# Editing a minibinder against an oyster fucolectin domain

The target is a fucolectin tachylectin-4 pentraxin-1 domain-containing protein from oysters (Ostreidae).

Target sequence: MNIAVSKPAILSTIFYPTQKASNAVDNVINCTSGLLTAHSQEEFEPWLRIDLQAKYDVIKVTIFNRQDSYGFRLHDLQVNVGDNEQENSCGFFKGPASEGDQIVVYCASGSLGTYVLLKILSQPGEMDIFHVCEVQVIGDFKQ

Starting binder sequence: QELNMDEEELEEMLEHYSPYFDKEPILEIFEESPNEEDFIEKALAEFGAEDGSPEQFIEMAEMIYEAIKAVKNQ

Predicted complex (target, then binder):
Amino acid sequence: MNIAVSKPAILSTIFYPTQKASNAVDNVINCTSGLLTAHSQEEFEPWLRIDLQAKYDVIKVTIFNRQDSYGFRLHDLQVNVGDNEQENSCGFFKGPASEGDQIVVYCASGSLGTYVLLKILSQPGEMDIFHVCEVQVIGDFKQ
Amino acid sequence: QELNMDEEELEEMLEHYSPYFDKEPILEIFEESPNEEDFIEKALAEFGAEDGSPEQFIEMAEMIYEAIKAVKNQ
Repeated sequence: MNIAVSKPAILSTIFYPTQKASNAVDNVINCTSGLLTAHSQEEFEPWLRIDLQAKYDVIKVTIFNRQDSYGFRLHDLQVNVGDNEQENSCGFFKGPASEGDQIVVYCASGSLGTYVLLKILSQPGEMDIFHVCEVQVIGDFKQ
Repeated sequence: QELNMDEEELEEMLEHYSPYFDKEPILEIFEESPNEEDFIEKALAEFGAEDGSPEQFIEMAEMIYEAIKAVKNQ
């Protein structure tokens, strides 16, 4: 059902070495510490990409926020689905979130791709931090 | 999920952040601090970087506090 679990993932940057992208797909949904999250450095439009390793019609993406602190950093979240030919918007979460929030983004019809990209859209001249406890993806296998 | 960290992992974290603080003084600050807020205040006062972001230093100190606490509670 969740097609993101244990899939290859990449963060734009990593704040502390154990806060790697795979923390977003390790099936841990209750992060009581930022050390358990996938966590970027402070940068312009930080992002996480999850390789689904096959083509899917992505239906929804669920984001589990950290439970301890800094939940408000999850805001202006653009969710895209794409492949080597195209990338299109699945949906958008304005935020800000709260600690422990479970954010559900329902994808636009026809969100086809081999990967999901989550990106915070930074305002000009601002830096942001991306972190997430877990990302779950629901979709239908296509090829 | 409970943070599970051993002494080797704590040592790696302290070494990673060694440009910002000395290991023995930060461990002493932990022992002297009744809570996380006090630890952060003392760490900032002793090791706060003049040219670094206070927010990033504070988050680093929070991670260090939590790591030491996790090791000592084992």

All structures and binding outcomes here are computational predictions, and none has been measured.

## 1. Glu9 to Asp

The Glu9 to Asp variant is predicted to bind the target about as well as the reference, meaning the best design so far, which for now is the starting binder.

Binder position 9 lies in helix 1 and only grazes target Tyr16, whether it holds Glu or Asp. The edit keeps the negative charge and shortens the side chain by one methylene group, which probably matters little so far out on the rim. The reference keeps Glu9.

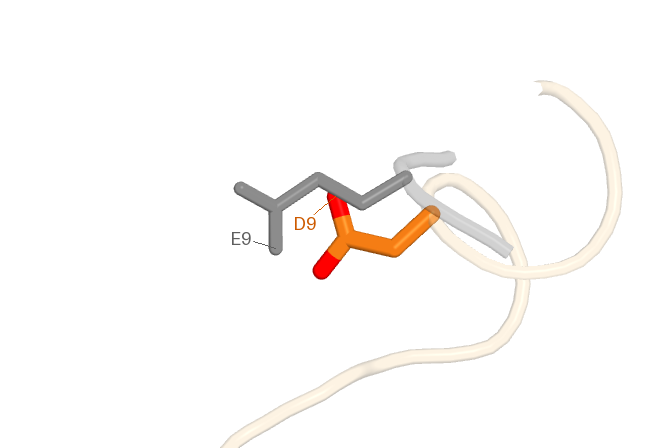
The binder's Glu9 to Asp edit, with the old side chain in gray and the new one in orange; target residues, blue in these close-ups, are too distant to appear here. Dashes in these pictures mark polar contacts in a single prediction; the text goes by what most predictions agree on, which may be fewer bonds.

## 2. Gln56 to Arg and Glu59 to Tyr

For the binder carrying Gln56 to Arg and Glu59 to Tyr, predicted association with the target is strongly disfavored relative to the reference.

Both positions are in helix 4. In the reference, Gln56 rests against target Glu42. Glu59 lies against target Phe15 and Tyr70, hydrogen bonds to His39 and forms salt bridges with Arg66 and Arg73. The variant cannot be placed reliably on the target, so its contacts are unknown. Replacing a carboxylate with a bulky, neutral ring beside these arginines is a plausible cause, but Arg56 could also contribute. Neither edit is kept.

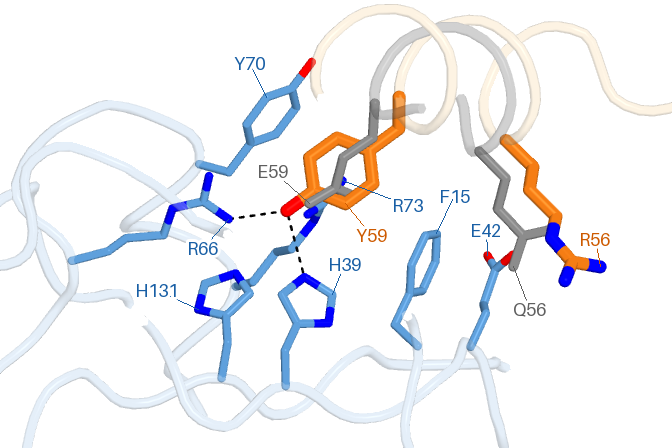
The binder's Gln56 to Arg and Glu59 to Tyr edits, with target Phe15, His39, Glu42, Arg66, Tyr70 and Arg73.

## 3. Tyr17 to Trp and Met63 to Ile

After the edits Tyr17 to Trp and Met63 to Ile, predicted affinity holds.

In helix 1, binder Tyr17 touches target Tyr16, and the larger Trp reaches Phe15 as well. In helix 4, Met63 lies against target Phe15, Tyr16 and Leu35, while the shorter, branched Ile keeps Phe15 and Leu35 but loses Tyr16. The salt bridge from binder Glu55 to target Arg73 also disappears. Both replacements are hydrophobic, in keeping with this patch, and gains may offset losses, though their separate effects are unknown. The reference is unchanged.

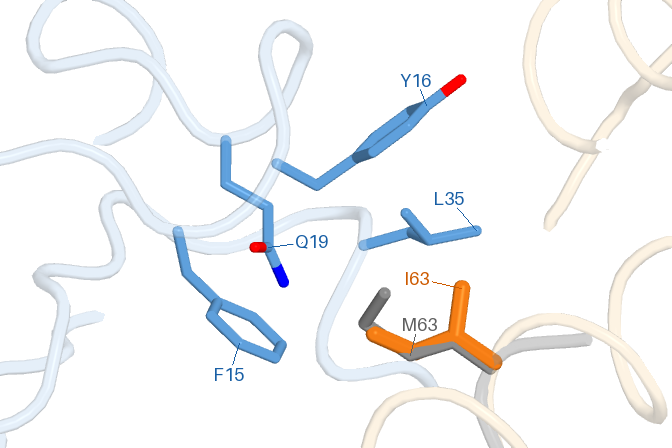
The binder's Met63 to Ile edit, with target Phe15, Tyr16, Gln19 and Leu35.

## 4. Tyr17 to Val

Think of Tyr17 to Val as a downgrade to predicted binding.

Val still touches target Tyr16, but offers much less surface than an aromatic ring. Elsewhere, binder Glu59 loses contact with target Phe15. Some changes look helpful: binder His16 and Met60 gain hydrogen bonds to the target, and Glu55 moves away from the like charge of target Glu42. The contacts therefore give no clear explanation. Since the variant containing Trp17 holds level, a reasonable inference is that this position prefers a large aromatic side chain. Tyr17 stays.

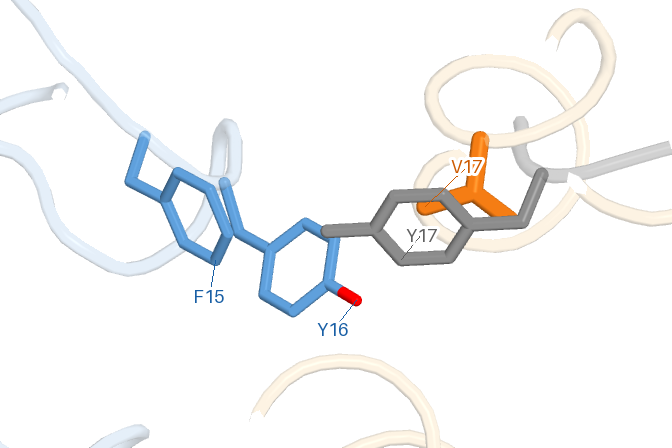
The binder's Tyr17 to Val edit, with target Phe15 and Tyr16.

## 5. Met13 to Leu

With Met13 to Leu in place, predicted binding falls sharply.

Binder Met13, in helix 1, nestles against target Tyr16 and Leu35, and its backbone hydrogen bonds to that tyrosine. The Leu variant yields no trustworthy bound arrangement. Leu is similarly hydrophobic, though branched and less flexible, and without contacts to inspect, the size of the drop is unexplained. It says little about whether Leu itself can fit here. The reference retains Met13.

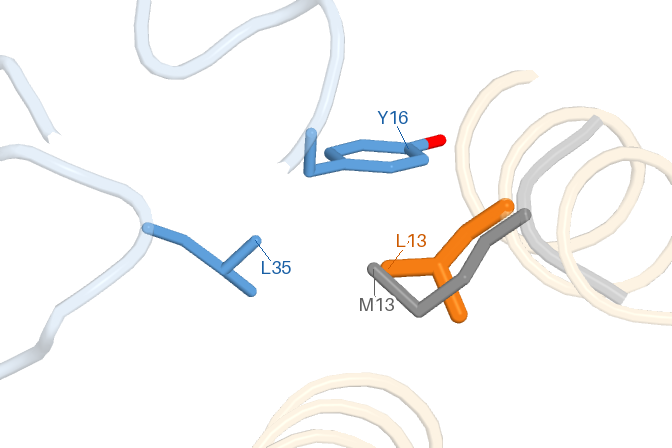
The binder's Met13 to Leu edit, with target Tyr16 and Leu35.

## 6. Glu2 to His and Ile58 to Phe

The modelled effect of Glu2 to His and Ile58 to Phe is a large reduction in target engagement.

Both binder residues are marginal to the reference interface. Glu2, in the N-terminal loop, brushes target Thr32, and Ile58, in helix 4, brushes target Tyr70. The variant's position on the target is too uncertain to interpret. A larger ring at position 58 might disturb how helix 4 sits, or His2 might unsettle the N-terminus, but the slight original contacts establish neither explanation. Both edits are dropped.

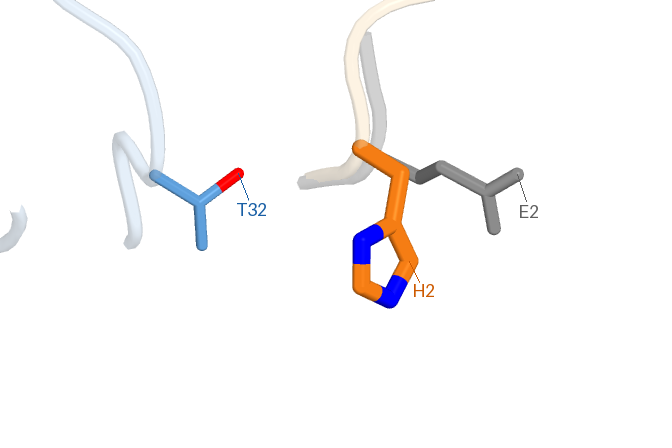
The binder's Glu2 to His edit, with target Thr32.

## 7. Glu55 to Asp and Glu62 to Asp

The variant with Glu55 to Asp and Glu62 to Asp, set against the reference, is a weaker predicted binder.

These helix 4 edits preserve charge but shorten reach. Asp55 loses the salt bridge that Glu55 makes with target Arg73, yet remains near the negative Glu42. Asp62 still touches target Tyr70 but no longer hydrogen bonds to it, and its new salt bridge with Arg66 comes with proximity to the negative Asp68. Elsewhere, binder Glu66 loses its hydrogen bond to target Ser33, while Tyr17 gains one to the backbone of target Phe15.

Where positive and negative target residues lie close together, the exact placement of a carboxylate probably matters, although neither edit can be blamed alone. Both glutamates stay.

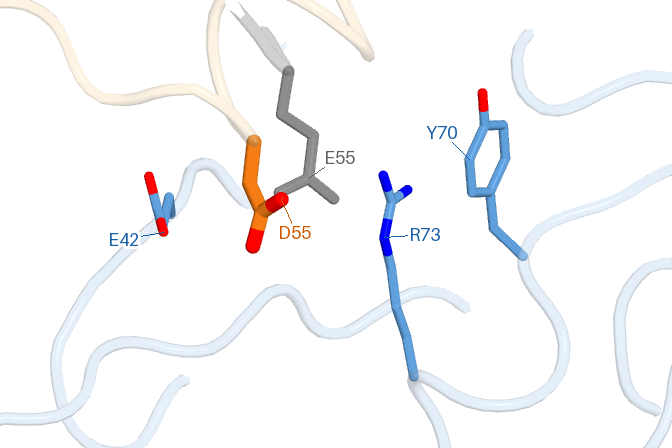
The binder's Glu55 to Asp edit, with target Glu42, Tyr70 and Arg73.

## 8. His16 to Tyr

For the binder carrying His16 to Tyr, association with the target is predicted to be favored over the reference.

Binder position 16, in helix 1, lies against the target's own Tyr16 and Pro17 both before and after the edit. With the partners unchanged, the gain may come from the quality of the fit. Tyrosine has a larger, less polar ring than histidine, and such rings stack well against proline and other aromatics. This variant becomes the reference.

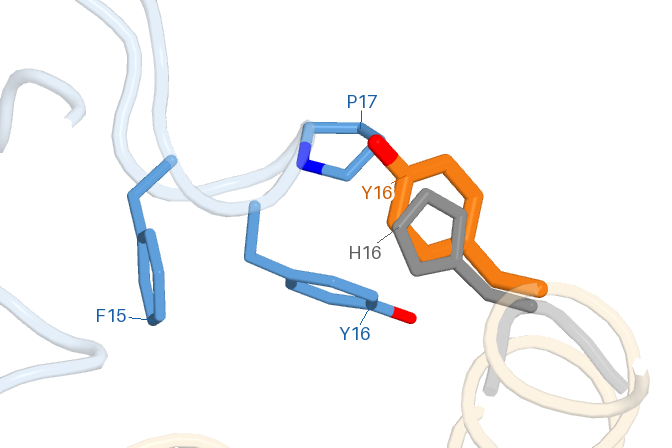
The binder's His16 to Tyr edit, with target Phe15, Tyr16 and Pro17.

## 9. Glu66 to Ser

As a result of Glu66 to Ser, computed affinity is essentially unchanged.

Binder Glu66, in helix 4, touches target Ser33 and hydrogen bonds to it, but also sits near the negative Asp68. The short, neutral Ser makes only glancing contact with Ser33. Losing the hydrogen bond may be balanced by relief from charge repulsion, or both may simply be minor. Glu66 remains in the reference.

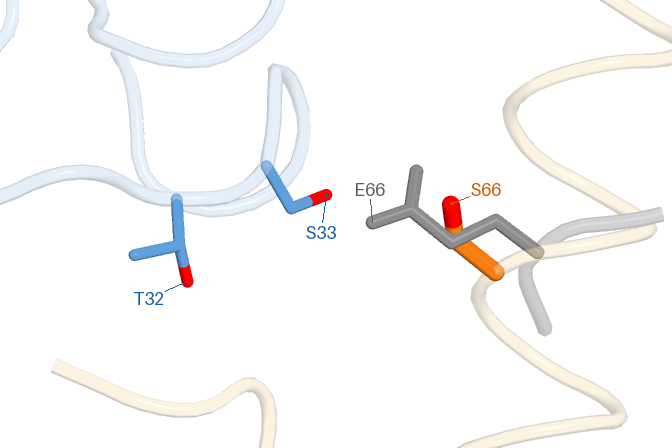
The binder's Glu66 to Ser edit, with target Thr32 and Ser33.

## 10. Glu59 to Asp

Glu59 to Asp amounts to a downgrade in predicted binding.

Asp59 keeps the contact with target Phe15 and the salt bridge with Arg73, but loses the hydrogen bond to His39 and the salt bridge with Arg66. Binder Glu62 now pairs with Arg66, giving up its hydrogen bond to target Tyr70 and coming close to Asp68. Negative charge alone appears insufficient at position 59: the extra length of Glu probably lets it reach the histidine and the arginines together. The edit is not kept.

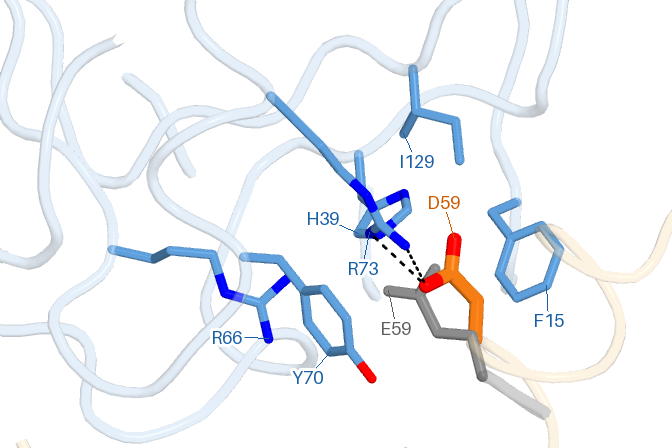
The binder's Glu59 to Asp edit, with target Phe15, His39, Arg66, Tyr70 and Arg73.

## 11. Gln56 to Val

With Gln56 to Val in place, predicted binding rises substantially.

In the current reference, Gln56 of helix 4 lies against target Phe15 and Glu42 and hydrogen bonds to the backbone of Glu42. Val touches the same residues without the hydrogen bond. A compact hydrophobic side chain may suit the Phe15 ring better than a polar amide does, and it has less flexibility to lose on binding. A hydrogen bond can also be worth little when forming it means giving up one to water. This variant, carrying Tyr16 and Val56, becomes the reference.

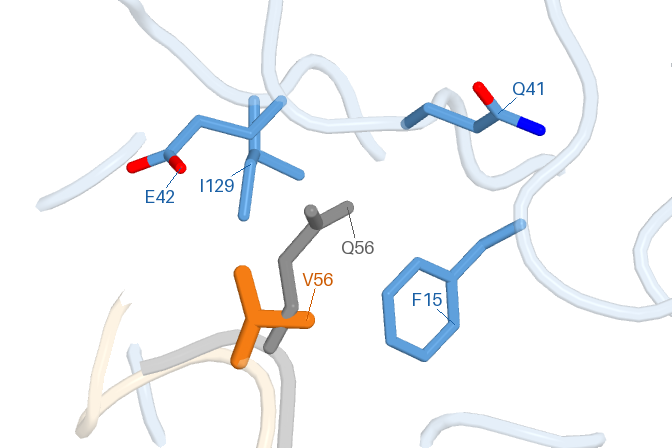
The binder's Gln56 to Val edit, with target Phe15, Gln41, Glu42 and Ile129.

## 12. Glu59 to Asp alongside Val56

The predicted effect of Glu59 to Asp, now in the binder containing Val56, is greatly reduced target engagement.

Asp59 again keeps target Phe15 and Arg73 while losing His39 and Arg66, and here it also loses contact with Tyr70. Binder Glu62 loses its hydrogen bond to Tyr70, and this time gains no salt bridge with Arg66. Both Glu62 and Glu66 approach target Asp68, and binder Met63 parts from target Tyr16. A drop in both backgrounds strengthens the inference that this site needs the reach of glutamate. Glu59 stays.

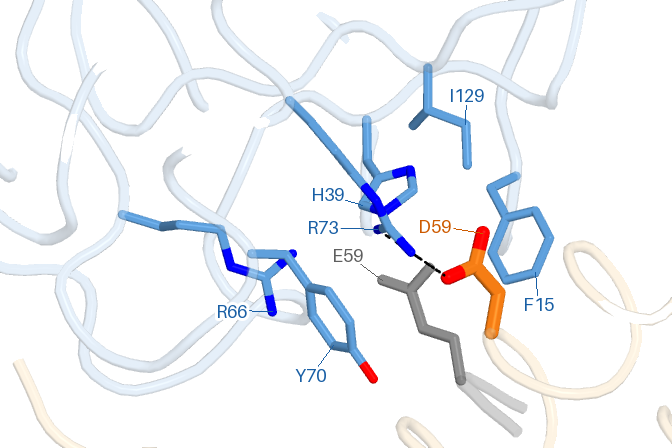
The binder's Glu59 to Asp edit in the Val56 background, with target Phe15, His39, Arg66, Tyr70 and Arg73.

## 13. Tyr16 to Ser

Compared with the reference, the variant with binder Tyr16 changed to Ser is predicted to be a far weaker binder.

Ser still touches target Pro17 but no longer reaches target Tyr16. Binder Met13 also loses its backbone hydrogen bond to that tyrosine, and Glu59 loses contact with target Phe15. New contacts, from binder Tyr17 to target Phe15 and from Glu55 to target Tyr70 and Phe72, apparently do not compensate. Taken together, Ser, His and Tyr at this position suggest that a broad ring covering both target Tyr16 and Pro17 is valuable. The binder keeps its tyrosine.

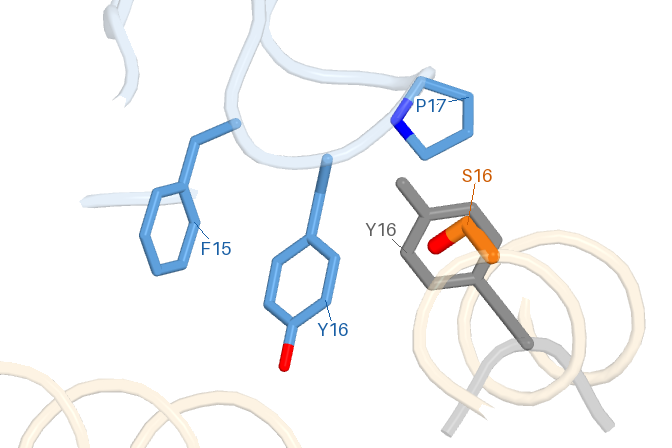
The binder's Tyr16 to Ser edit, with target Phe15, Tyr16 and Pro17.

## 14. Glu55 to Asn

For the binder carrying Glu55 to Asn, modelled association is disfavored relative to the reference.

Glu55 forms a salt bridge with target Arg73 while sitting near the like charge of Glu42. The shorter, neutral Asn removes both interactions and makes no consistent contact with the target. The attraction seems to outweigh the repulsion, which agrees with the weaker prediction for the variant containing Asp55. The bridge may not be indispensable, however, since variant 3 loses it and holds level. Glu55 is retained.

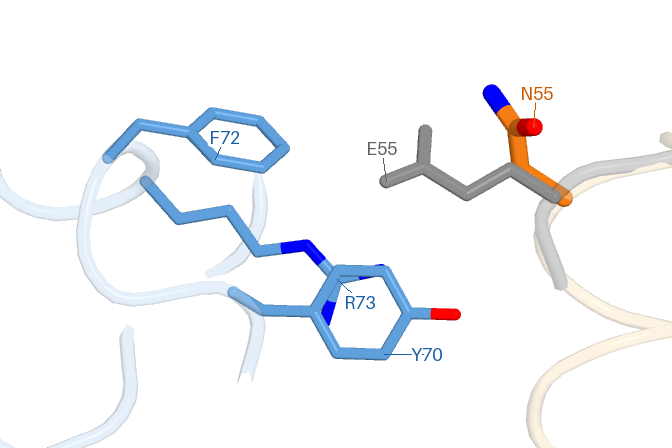
The binder's Glu55 to Asn edit, with target Tyr70, Phe72 and Arg73.

## 15. Met13 to Leu alongside Tyr16 and Val56

When Met13 to Leu is made in the current reference, predicted affinity holds.

Leu reproduces the contacts of Met, lying against target Tyr16 and Leu35 and preserving the backbone hydrogen bond. Small shifts occur elsewhere: binder Met63 reaches target Gln19, Glu55 moves away from target Glu42, and Glu66 eases off target Ser33 and nears Asp68.

The same edit gives a steep predicted drop in variant 5. Perhaps binder Tyr16 and Val56 now secure the interface enough to absorb it, or perhaps the earlier result mainly reflects an uncertain prediction. The reference keeps Met13.

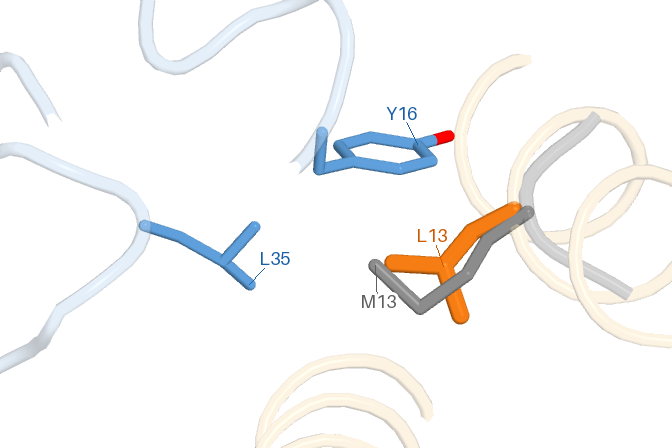
The binder's Met13 to Leu edit in the Tyr16 and Val56 background, with target Tyr16 and Leu35.

## 16. Leu44 to Val and Ser53 to Asn

Think of Leu44 to Val and Ser53 to Asn together as an upgrade to predicted binding.

Binder position 44, in helix 3, has no lasting contact with the target as either Leu or Val. In the loop before helix 4, Ser53 only skims target Glu42, whereas Asn53 rests against it and forms a hydrogen bond. An amide is a suitable uncharged partner for a carboxylate. Binder Glu55 also gains contact with target Tyr70 and is no longer near Glu42, while Glu66 shifts toward target Asp68 and fits less closely against Ser33.

Asn53 offers the more direct explanation, but an effect of Val44 through the binder's fold cannot be excluded. Both edits enter the reference.

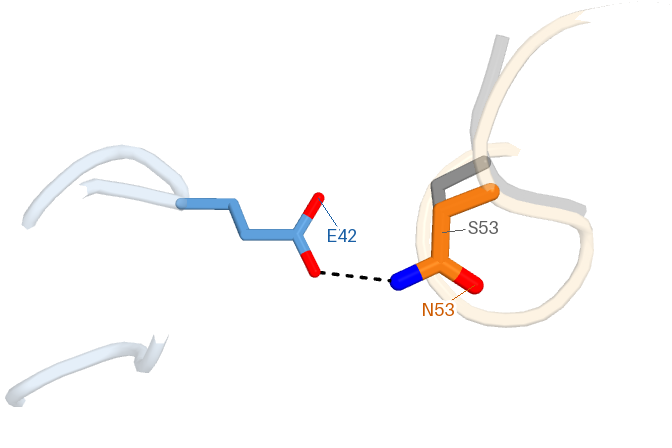
The binder's Ser53 to Asn edit, with target Glu42.

## 17. Glu2 to Asp

With Glu2 to Asp in place, predicted binding stays level.

Either side chain at this position in the binder's N-terminal loop makes only faint contact with target Thr32 and Leu36. The charge is preserved and no close interaction is at stake, which probably explains why shortening is tolerated. The reference keeps Glu2.

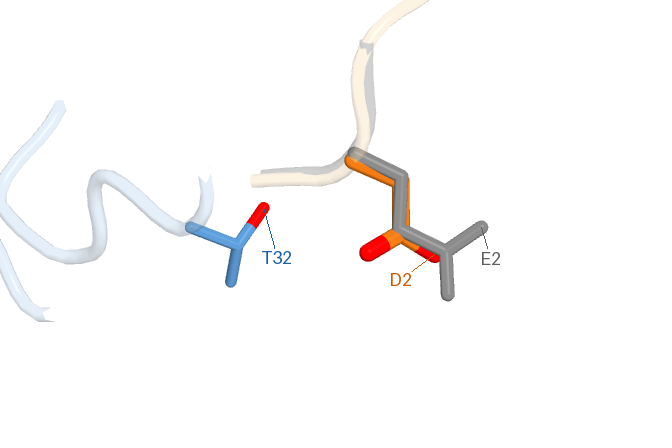
The binder's Glu2 to Asp edit, with target Thr32.

## What this target wants from a binder

The best design overall is variant 16, which carries His16 to Tyr, Leu44 to Val, Ser53 to Asn and Gln56 to Val. It is predicted to bind far better than the starting design, with a confidently modelled interface.

Final binder sequence: QELNMDEEELEEMLEYYSPYFDKEPILEIFEESPNEEDFIEKAVAEFGAEDGNPEVFIEMAEMIYEAIKAVKNQ

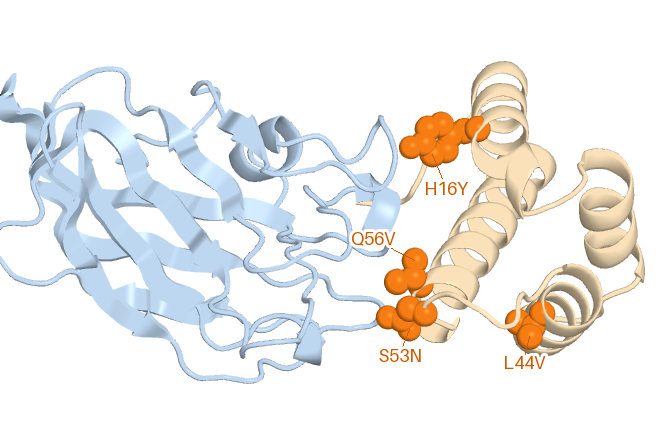
The whole final complex, with the target in pale blue, the binder in pale orange and side chains that differ from the start as orange spheres.

The predictions favor hydrophobic cover over the target's Phe15, Tyr16, Pro17 and Leu35. That means large aromatics at binder positions 16 and 17 and a compact nonpolar residue at 56, where Val gives the largest predicted gain. Met13, Met60 and Met63 complete this surface, with Leu tolerated at 13 in the improved background. The binder's Gln1 lies against target Val28 and Leu36 and hydrogen bonds with Asn30 and Thr32, while Leu3 touches target Leu35, though neither position is tested.

At the neighboring charged patch, the predictions favor long acidic side chains. Binder Glu59 has the clearest support, reaching target His39, Arg66 and Arg73. Glu55 also pairs with Arg73, and Glu62 hydrogen bonds to target Tyr70, although its contribution is not isolated. Beside target Glu42, a neutral hydrogen bond donor such as Asn53 appears suitable, with the caveat that it is tested only together with Val44. Binder positions 2, 9 and 66 tolerate the modest single edits made there.

The predictions argue against shortening Glu59, replacing Glu55 with a short neutral residue, or swapping the rings at binder positions 16 and 17 for small side chains. They also disfavor the pairs Arg56 with Tyr59, His2 with Phe58, and Asp55 with Asp62, without showing which member of each pair is responsible.